# Designing a minibinder against a DUF1653 domain-containing protein

Target sequence: MNPRIVFARSAQKHSYTLADVTHAFVNATRTEVYEQGGDVIYKFTGLHHGDPLVPSIEVIMKRTPDDALVVFHVNAEQGGFWDRPVEEQLDDTNE

Starting binder: MEFDMDEETLAYFLDLVFELRRRFRRRGSSEEEMLRYFEELAREDPEIARRINPDMLPEAIRVVRRMLR

Folding the sequences together gives this model.
């Protein structure tokens, strides 16, 4: 069975789960959805329910031409998320 | 009660949001027209109808509205 949503290695560095991503999606505060190079990019921030020190999280997901849906980035929401290029936030090495 | 969304439903809603934004950008349509279309789609697509408890449809509409802002 192929999972429909997978976490890239870069998104596995933190303790956030698919449930956290789902909660943030349902309670999104800002979203941006667009195509880039054949991928669909989902960029959003939303509420986090489990930690008063982390009231919201930031998420980047992709749907690739191979029809995979991948969480590439999930972290406590930080300043500048909406100003940084998506490409800089999807790199495992953060080159 | 909170609106729960399993993995398949989340993936489906992500695709739906993309299609709604693309469709309504082409038309120049209002948020209300987009939401009306979503309600019609829910009746036409058995997978949406089976996944969304009728009691939770108002919450599903609220989620779509947030994602379309």
């Amino acid at each position: 069975m192929n999972p429909r949503i997978v976490f890239a290695r870069s998104a596995q560095k933190h303790s956030y789960t698919l449930a956290d991503v789902t909660h943030a999606f349902v309670n999104a505060t800002r979203t941006e959805v667009y195509e880039q190079g054949g991928d669909v990019i989902y960029k959003f921030t939303g509420l986090h329910h489990g930690d008063p020190l982390v009231p919201s999280i930031e998420v980047i997901m992709k749907r690739t031409p191979d029809d995979a849906l991948v969480v590439f980035h999930v972290n406590a929401e930080q300043g500048g998320f909406w100003d940084r290029p998506v490409e800089e936030q999807l790199d495992d090495t953060n080159e | 009660m909170e609106f729960d969304m399993d993995e398949e439903t989340l993936a489906y809603f992500l695709d739906l949001v993309f299609e709604l934004r693309r469709r309504f950008r082409r038309r120049g349509s209002s948020e209300e027209e987009m939401l009306r279309y979503f309600e019609e789609l829910a009746r036409e697509d058995p997978e949406i109808a089976r996944r969304i408890n009728p009691d939770m449809l108002p919450e599903a509409i609220r989620v779509v509205r947030r994602m379309l802002r």

The site combines a target helix bearing Leu18, Thr22, Phe25 and Val26 with strands bearing Ile5, Tyr42, Met61, Arg63 and Leu69. The binder meets it mainly through its first and fourth helices. All structures and binding effects here are computed and would need confirming by experiment.

Each trial mutates the binder and is compared with the baseline, the best design so far.

## Trial 1: arginine 66 to leucine

Problem: Arg66, in the fourth helix, hydrogen-bonds to the backbone of target Val26. Is a gain, a loss or no change predicted?

Solution: A loss, so the baseline stays. The variant cannot be placed reliably, probably because leucine's side chain cannot donate that hydrogen bond.

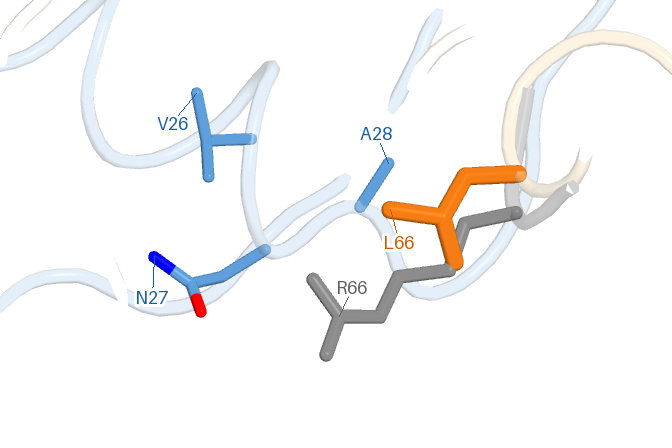
Arginine 66 to leucine near target Val26, with the old side chain gray, the new one orange and target residues blue. Each close-up shows one of several predicted models, with close polar atoms joined by dashes; some don't hold up in repeat predictions, and the text doesn't count them.

## Trial 2: leucine 10 to isoleucine

Problem: Leu10, in the first helix, touches target Ile5, Thr22 and Phe25. Is the variant predicted to bind worse than the baseline?

Solution: Yes, and it is dropped. Isoleucine keeps those partners, but binder Met5, Glu7 and Asp15 each lose a contact. Branching nearer the backbone may disturb how the helix sits.

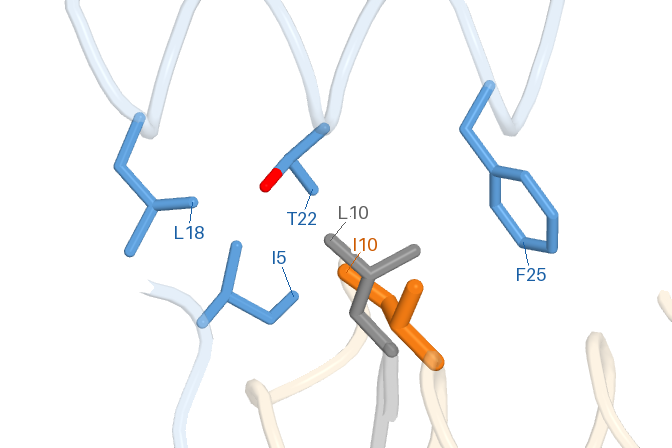
Leucine 10 to isoleucine beside target Ile5, Thr22 and Phe25.

## Trial 3: glutamate 59 to leucine

Problem: Glu59, in the fourth helix, grazes target Val26. Briefly, what happens to predicted binding?

Solution: It improves, giving a new baseline. Leu59 rests against Val26, whose nonpolar side chain probably prefers a hydrocarbon neighbour to a charge.

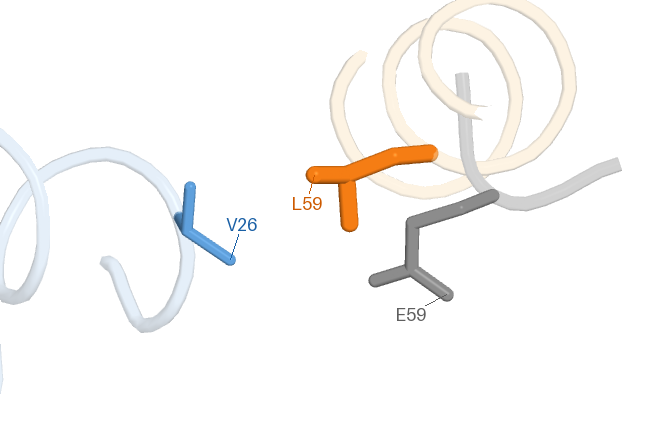
Glutamate 59 to leucine beside target Val26.

## Trial 4: leucine 14 to phenylalanine, aspartate 15 to glutamate, arginine 21 to lysine, leucine 59 to valine

Problem: Leu14 touches target Phe25, Tyr42, Met61 and Leu69, and Asp15 forms a salt bridge with target Arg63. Arg21 and Leu59 meet target Val33 and Val26, respectively. What is the predicted verdict?

Solution: Unfavourable, so the baseline stays. Phe14 gains target Ile5 but loses Tyr42, while Glu15 keeps the bridge but approaches target Asp67, a like charge. Either could hurt, though neither is tested alone.

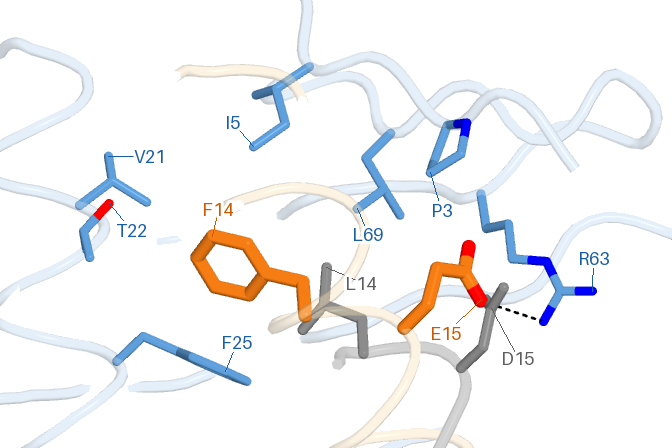
Leucine 14 to phenylalanine and aspartate 15 to glutamate near target Phe25 and Arg63.

## Trial 5: leucine 14 to isoleucine

Problem: Leu14, in the first helix, lies against target Phe25, Met61 and Leu69 and makes a backbone hydrogen bond with Tyr42. Is a gain, a loss or no change expected?

Solution: A gain, and it is carried forward. The binder shifts, with Ile14 touching target Ile5 and Phe25, and binder Ala11, Tyr12 and Phe13 finding new partners. The benefit probably comes from reseating the whole helix.

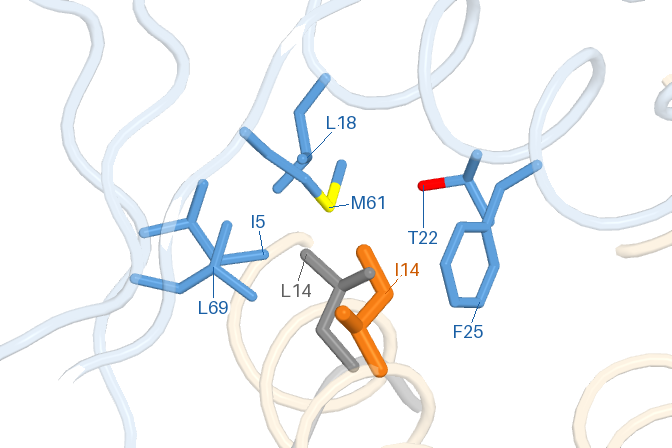
Leucine 14 to isoleucine near target Ile5 and Phe25.

## Trial 6: tyrosine 12 to isoleucine, phenylalanine 13 to histidine, valine 63 to phenylalanine, arginine 66 to histidine

Problem: Tyr12 and Arg66 hydrogen-bond to the target backbone at Met1 and Val26, respectively. Phe13 and Val63 both touch target Phe25. Is the variant predicted to bind worse?

Solution: Yes, far worse, and it is discarded. No dependable placement emerges. Lost hydrogen bonds or crowding around Phe25 could be responsible.

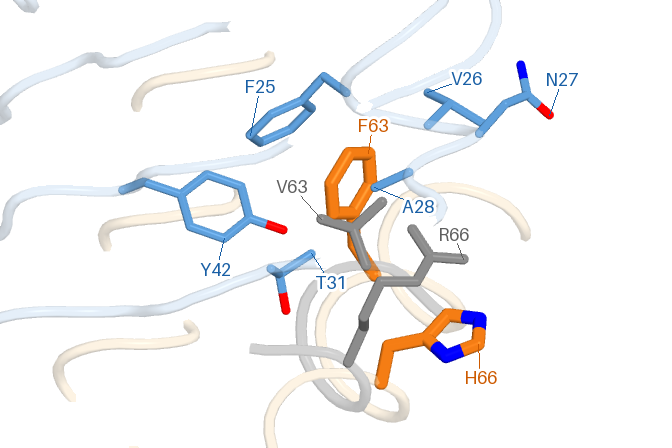
Valine 63 to phenylalanine and arginine 66 to histidine near target Phe25 and Val26.

## Trial 7: alanine 42 to valine

Problem: Ala42, in the second helix, has no lasting target contact. Briefly, how does predicted binding respond?

Solution: It is impaired, so alanine stays. Val42 also misses the target, yet the binder shifts and Tyr12 loses its contacts. The extra bulk may disturb the binder's own helices.

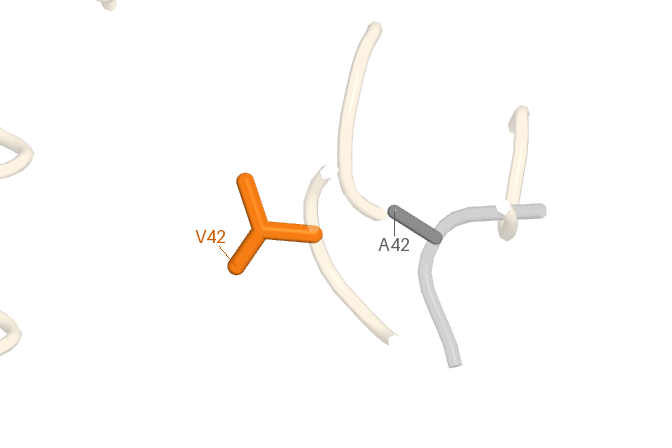
Alanine 42 to valine, with no target residue nearby.

## Trial 8: methionine 1 to valine, phenylalanine 18 to leucine, aspartate 45 to proline, arginine 66 to proline

Problem: Phe18 touches target Phe25, Val40, Met61, Arg63 and Leu69, and Arg66 bonds to target Val26. Binder Met1 and Asp45, both in loops, make little or no contact. What is the predicted verdict?

Solution: Strongly unfavourable, so the baseline stays. The variant's position is uncertain. Shrinking Phe18 and putting proline into a helix are both plausible causes.

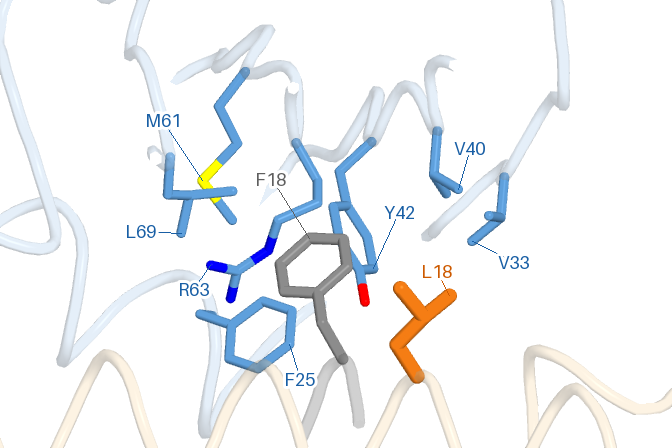
Phenylalanine 18 to leucine among target Phe25, Val40 and Met61.

## Trial 9: aspartate 15 to methionine, phenylalanine 18 to tryptophan, arginine 25 to lysine, glutamate 44 to arginine

Problem: Asp15 and Arg25 form salt bridges with target Arg63 and Glu35, respectively. Phe18 spans the target's helix and strands, while Glu44 has no steady partner. Is a gain, a loss or no change predicted?

Solution: A large loss, and the set is dropped. Both bridges vanish, and Trp18 leaves target Phe25, Met61 and Leu69 for Val33 and Tyr42. Its ring may be too large, although no mutation is isolated.

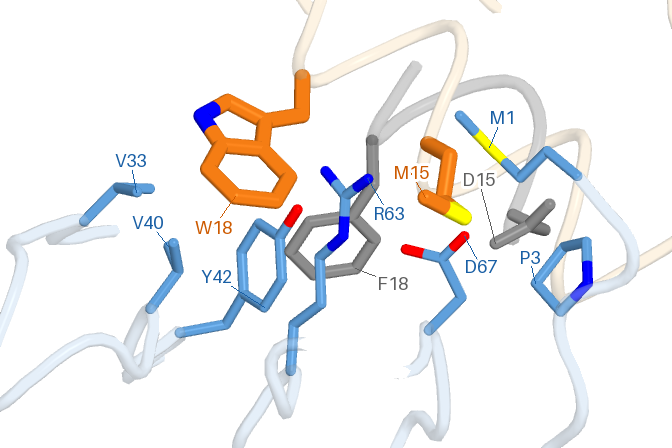
Phenylalanine 18 to tryptophan and aspartate 15 to methionine near target Tyr42 and Arg63.

## Trial 10: tyrosine 12 to tryptophan

Problem: Tyr12, in the first helix, touches target Pro3 and hydrogen-bonds to the backbone of target Met1. Is the variant expected to bind worse?

Solution: Yes, much worse, so tyrosine stays. Trp12 only brushes those residues, and the binder shifts, pulling Phe13 off target Thr22 and Val26. The bulkier ring, lacking a hydroxyl, probably fits this edge poorly.

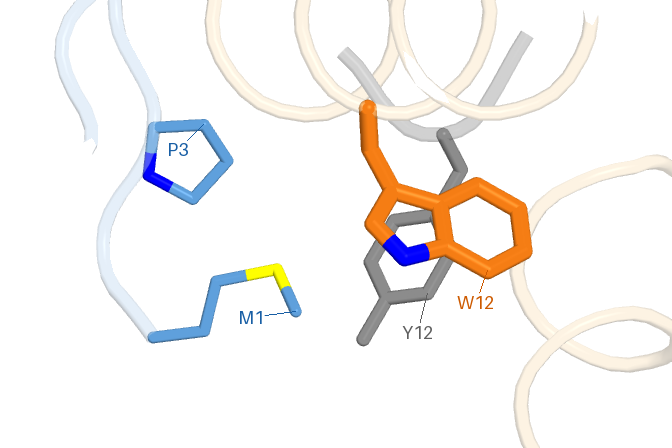
Tyrosine 12 to tryptophan beside target Met1 and Pro3.

## Trial 11: glutamate 7 to alanine, isoleucine 14 to leucine, aspartate 45 to threonine, valine 63 to phenylalanine

Problem: Glu7 touches target Leu18, Asp45 grazes target Met1, and Ile14 and Val63 flank target Phe25. Briefly, what happens to predicted binding?

Solution: It is badly impaired, and the baseline stays. No reliable complex emerges. Undoing the earlier change at 14 or enlarging Val63 may spoil the fit around Phe25.

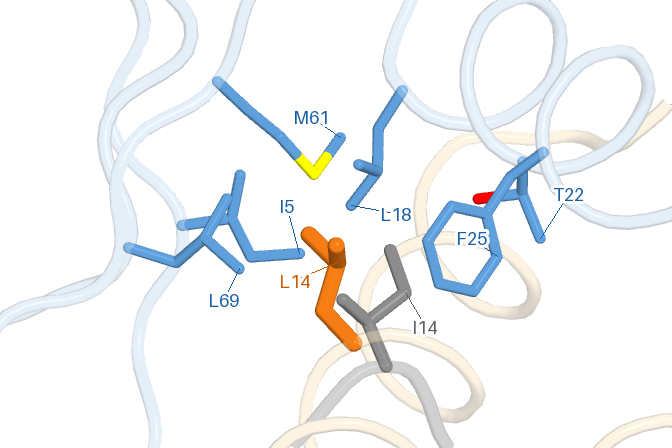
Isoleucine 14 to leucine near target Ile5 and Phe25.

## Trial 12: leucine 10 to lysine, alanine 11 to arginine, aspartate 15 to valine, leucine 16 to phenylalanine

Problem: Leu10 touches target Leu18, Ala19 and Thr22, and Ala11 meets target Pro3 and Ile5. Asp15 pairs with target Arg63, while Leu16 has no steady partner. What is the predicted verdict?

Solution: Favourable, and all four enter the baseline. Lys10 keeps leucine's partners and Arg11 adds target Leu18, presumably through their hydrocarbon stems. Val15 gives up the salt bridge and touches target Met1 and Pro3, while Phe16 skims Met1. Broader nonpolar contact may explain the gain, but the credit cannot be divided.

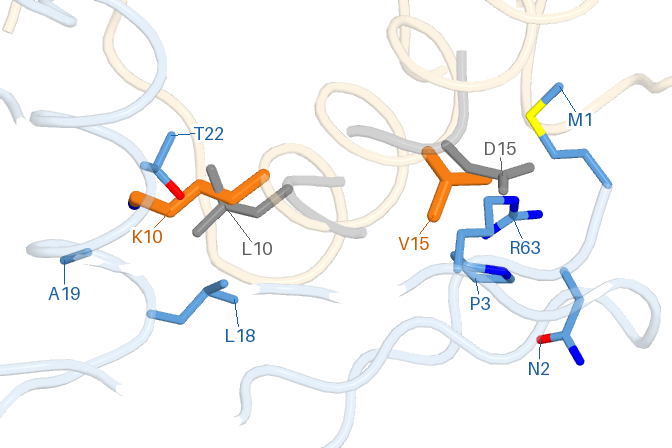
Aspartate 15 to valine and leucine 10 to lysine near target Pro3, Leu18 and Thr22.

## Trial 13: glutamate 39 to arginine

Problem: Glu39, in the second helix, makes no lasting target contact. Is a gain, a loss or no change expected?

Solution: A gain, giving a new baseline. Arg39 also stays clear of the target, so the contacts do not explain this result.

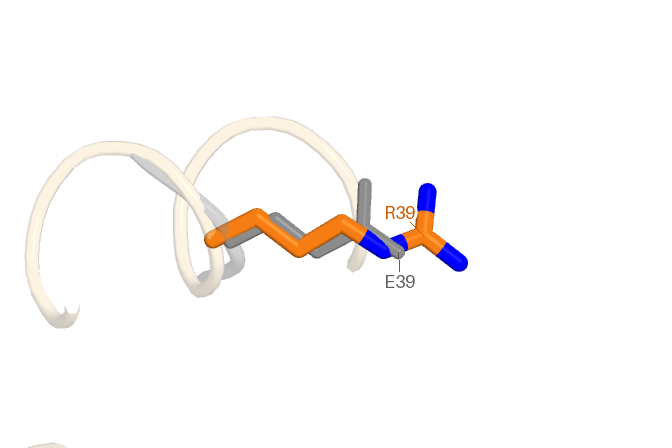
Glutamate 39 to arginine, with no target residue nearby.

## Trial 14: glutamate 7 to aspartate, lysine 10 to tyrosine, isoleucine 14 to alanine, arginine 69 to glutamate

Problem: Glu7 grazes target Leu18, Lys10 and Ile14 lie along the target helix, and Arg69 hydrogen-bonds to target Thr31. Is the variant predicted to bind worse?

Solution: Yes, far worse, and it is discarded. Its placement is unreliable. Alanine may leave a gap beside target Phe25, though the other mutations could contribute.

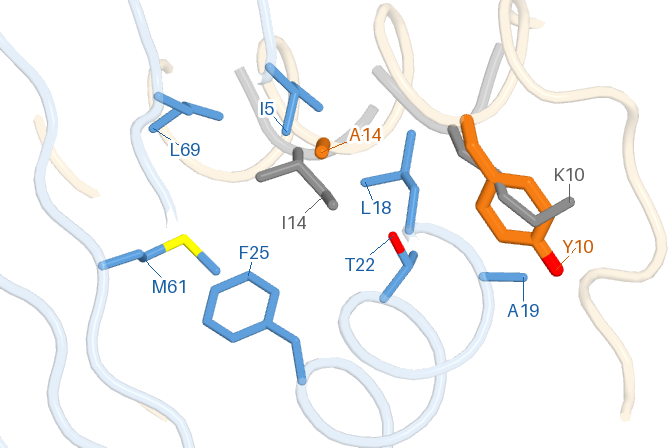
Lysine 10 to tyrosine and isoleucine 14 to alanine near target Leu18, Thr22 and Phe25.

## Trial 15: phenylalanine 24 to isoleucine

Problem: Phe24, in the first helix, has no steady target partner. Briefly, how does predicted binding respond?

Solution: It is impaired, so phenylalanine stays. Ile24 has no partner either, but Phe18 loses target Val40, and binder Glu19 pairs with target Arg63 while nearing the like-charged Asp67. The effect is probably indirect.

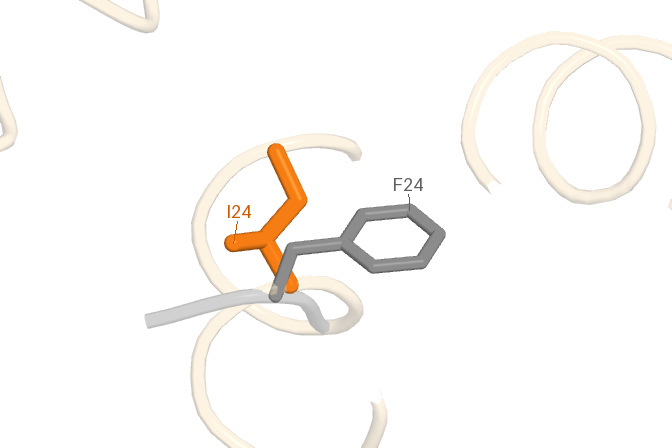
Phenylalanine 24 to isoleucine, with no target residue nearby.

## Trial 16: glutamate 8 to glutamine

Problem: Glu8, in the first helix, brushes target Pro3. What is the predicted verdict?

Solution: Neutral, so the baseline stays. Gln8 makes the same faint contact, suggesting that this charge matters little.

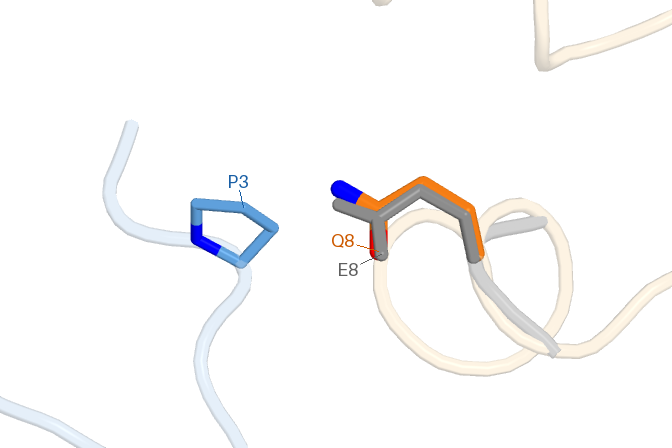
Glutamate 8 to glutamine beside target Pro3.

## Trial 17: glutamate 2 to serine, glutamate 7 to tryptophan, isoleucine 14 to methionine, valine 15 to methionine

Problem: Glu2 has no steady partner, and Glu7 grazes target Leu18. Ile14 touches target Ile5, Thr22 and Phe25, and Val15 meets target Met1 and Pro3. Is a gain, a loss or no change predicted?

Solution: A loss, and the set is dropped. Trp7 and Met15 reach more of the target, but Met14 trades target Ile5 and Thr22 for Leu69. That trade may outweigh the additions, though it is not tested alone.

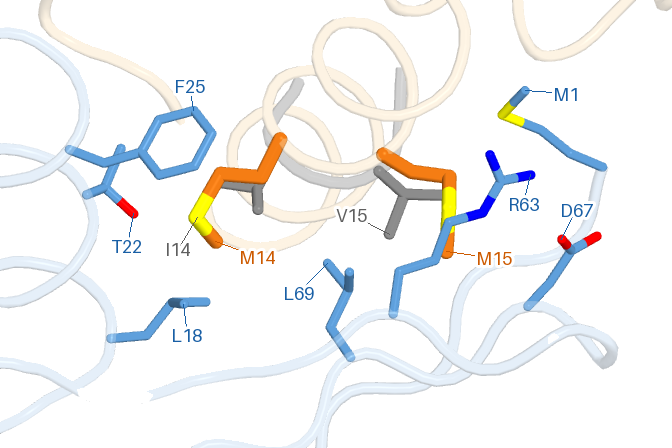
Valine 15 to methionine and isoleucine 14 to methionine near target Phe25, Arg63 and Leu69.

## The final design

The best design comes from trial 13 and also carries the mutations of trials 3, 5 and 12. It is predicted to bind far better than the starting binder, with a confidently modelled interface.

Final binder: MEFDMDEETKRYFIVFVFELRRRFRRRGSSEEEMLRYFRELAREDPEIARRINPDMLPLAIRVVRRMLR

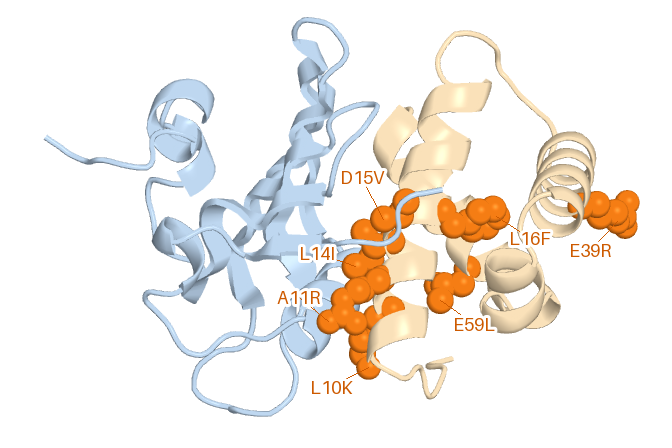
The final complex, with the target pale blue, the binder pale orange and mutated side chains as orange spheres.

## What this target wants

The predictions favour a nonpolar cluster around target Phe25 and Val26, built from binder Phe13, Ile14, Val17, Phe18, Leu59 and Val63. Isoleucine is preferred to leucine at 14, and leucine to glutamate at 59. Phe18 also reaches across to the target's strands.

At the rim, they favour long-stemmed Lys10 and Arg11 against target Leu18, with Tyr12 and Val15 against target Pro3. Arg66 supplies a hydrogen bond to the backbone of target Val26, and every variant replacing it fares worse. Arg21 and Arg25 pair with target Glu35, whereas a salt bridge to target Arg63 appears dispensable.

The predictions discourage tryptophan at 12 and, on evidence from combined mutations only, resizing Phe18 or enlarging Val63. Away from the interface, they favour Phe24, Arg39 and Ala42 over the alternatives tried.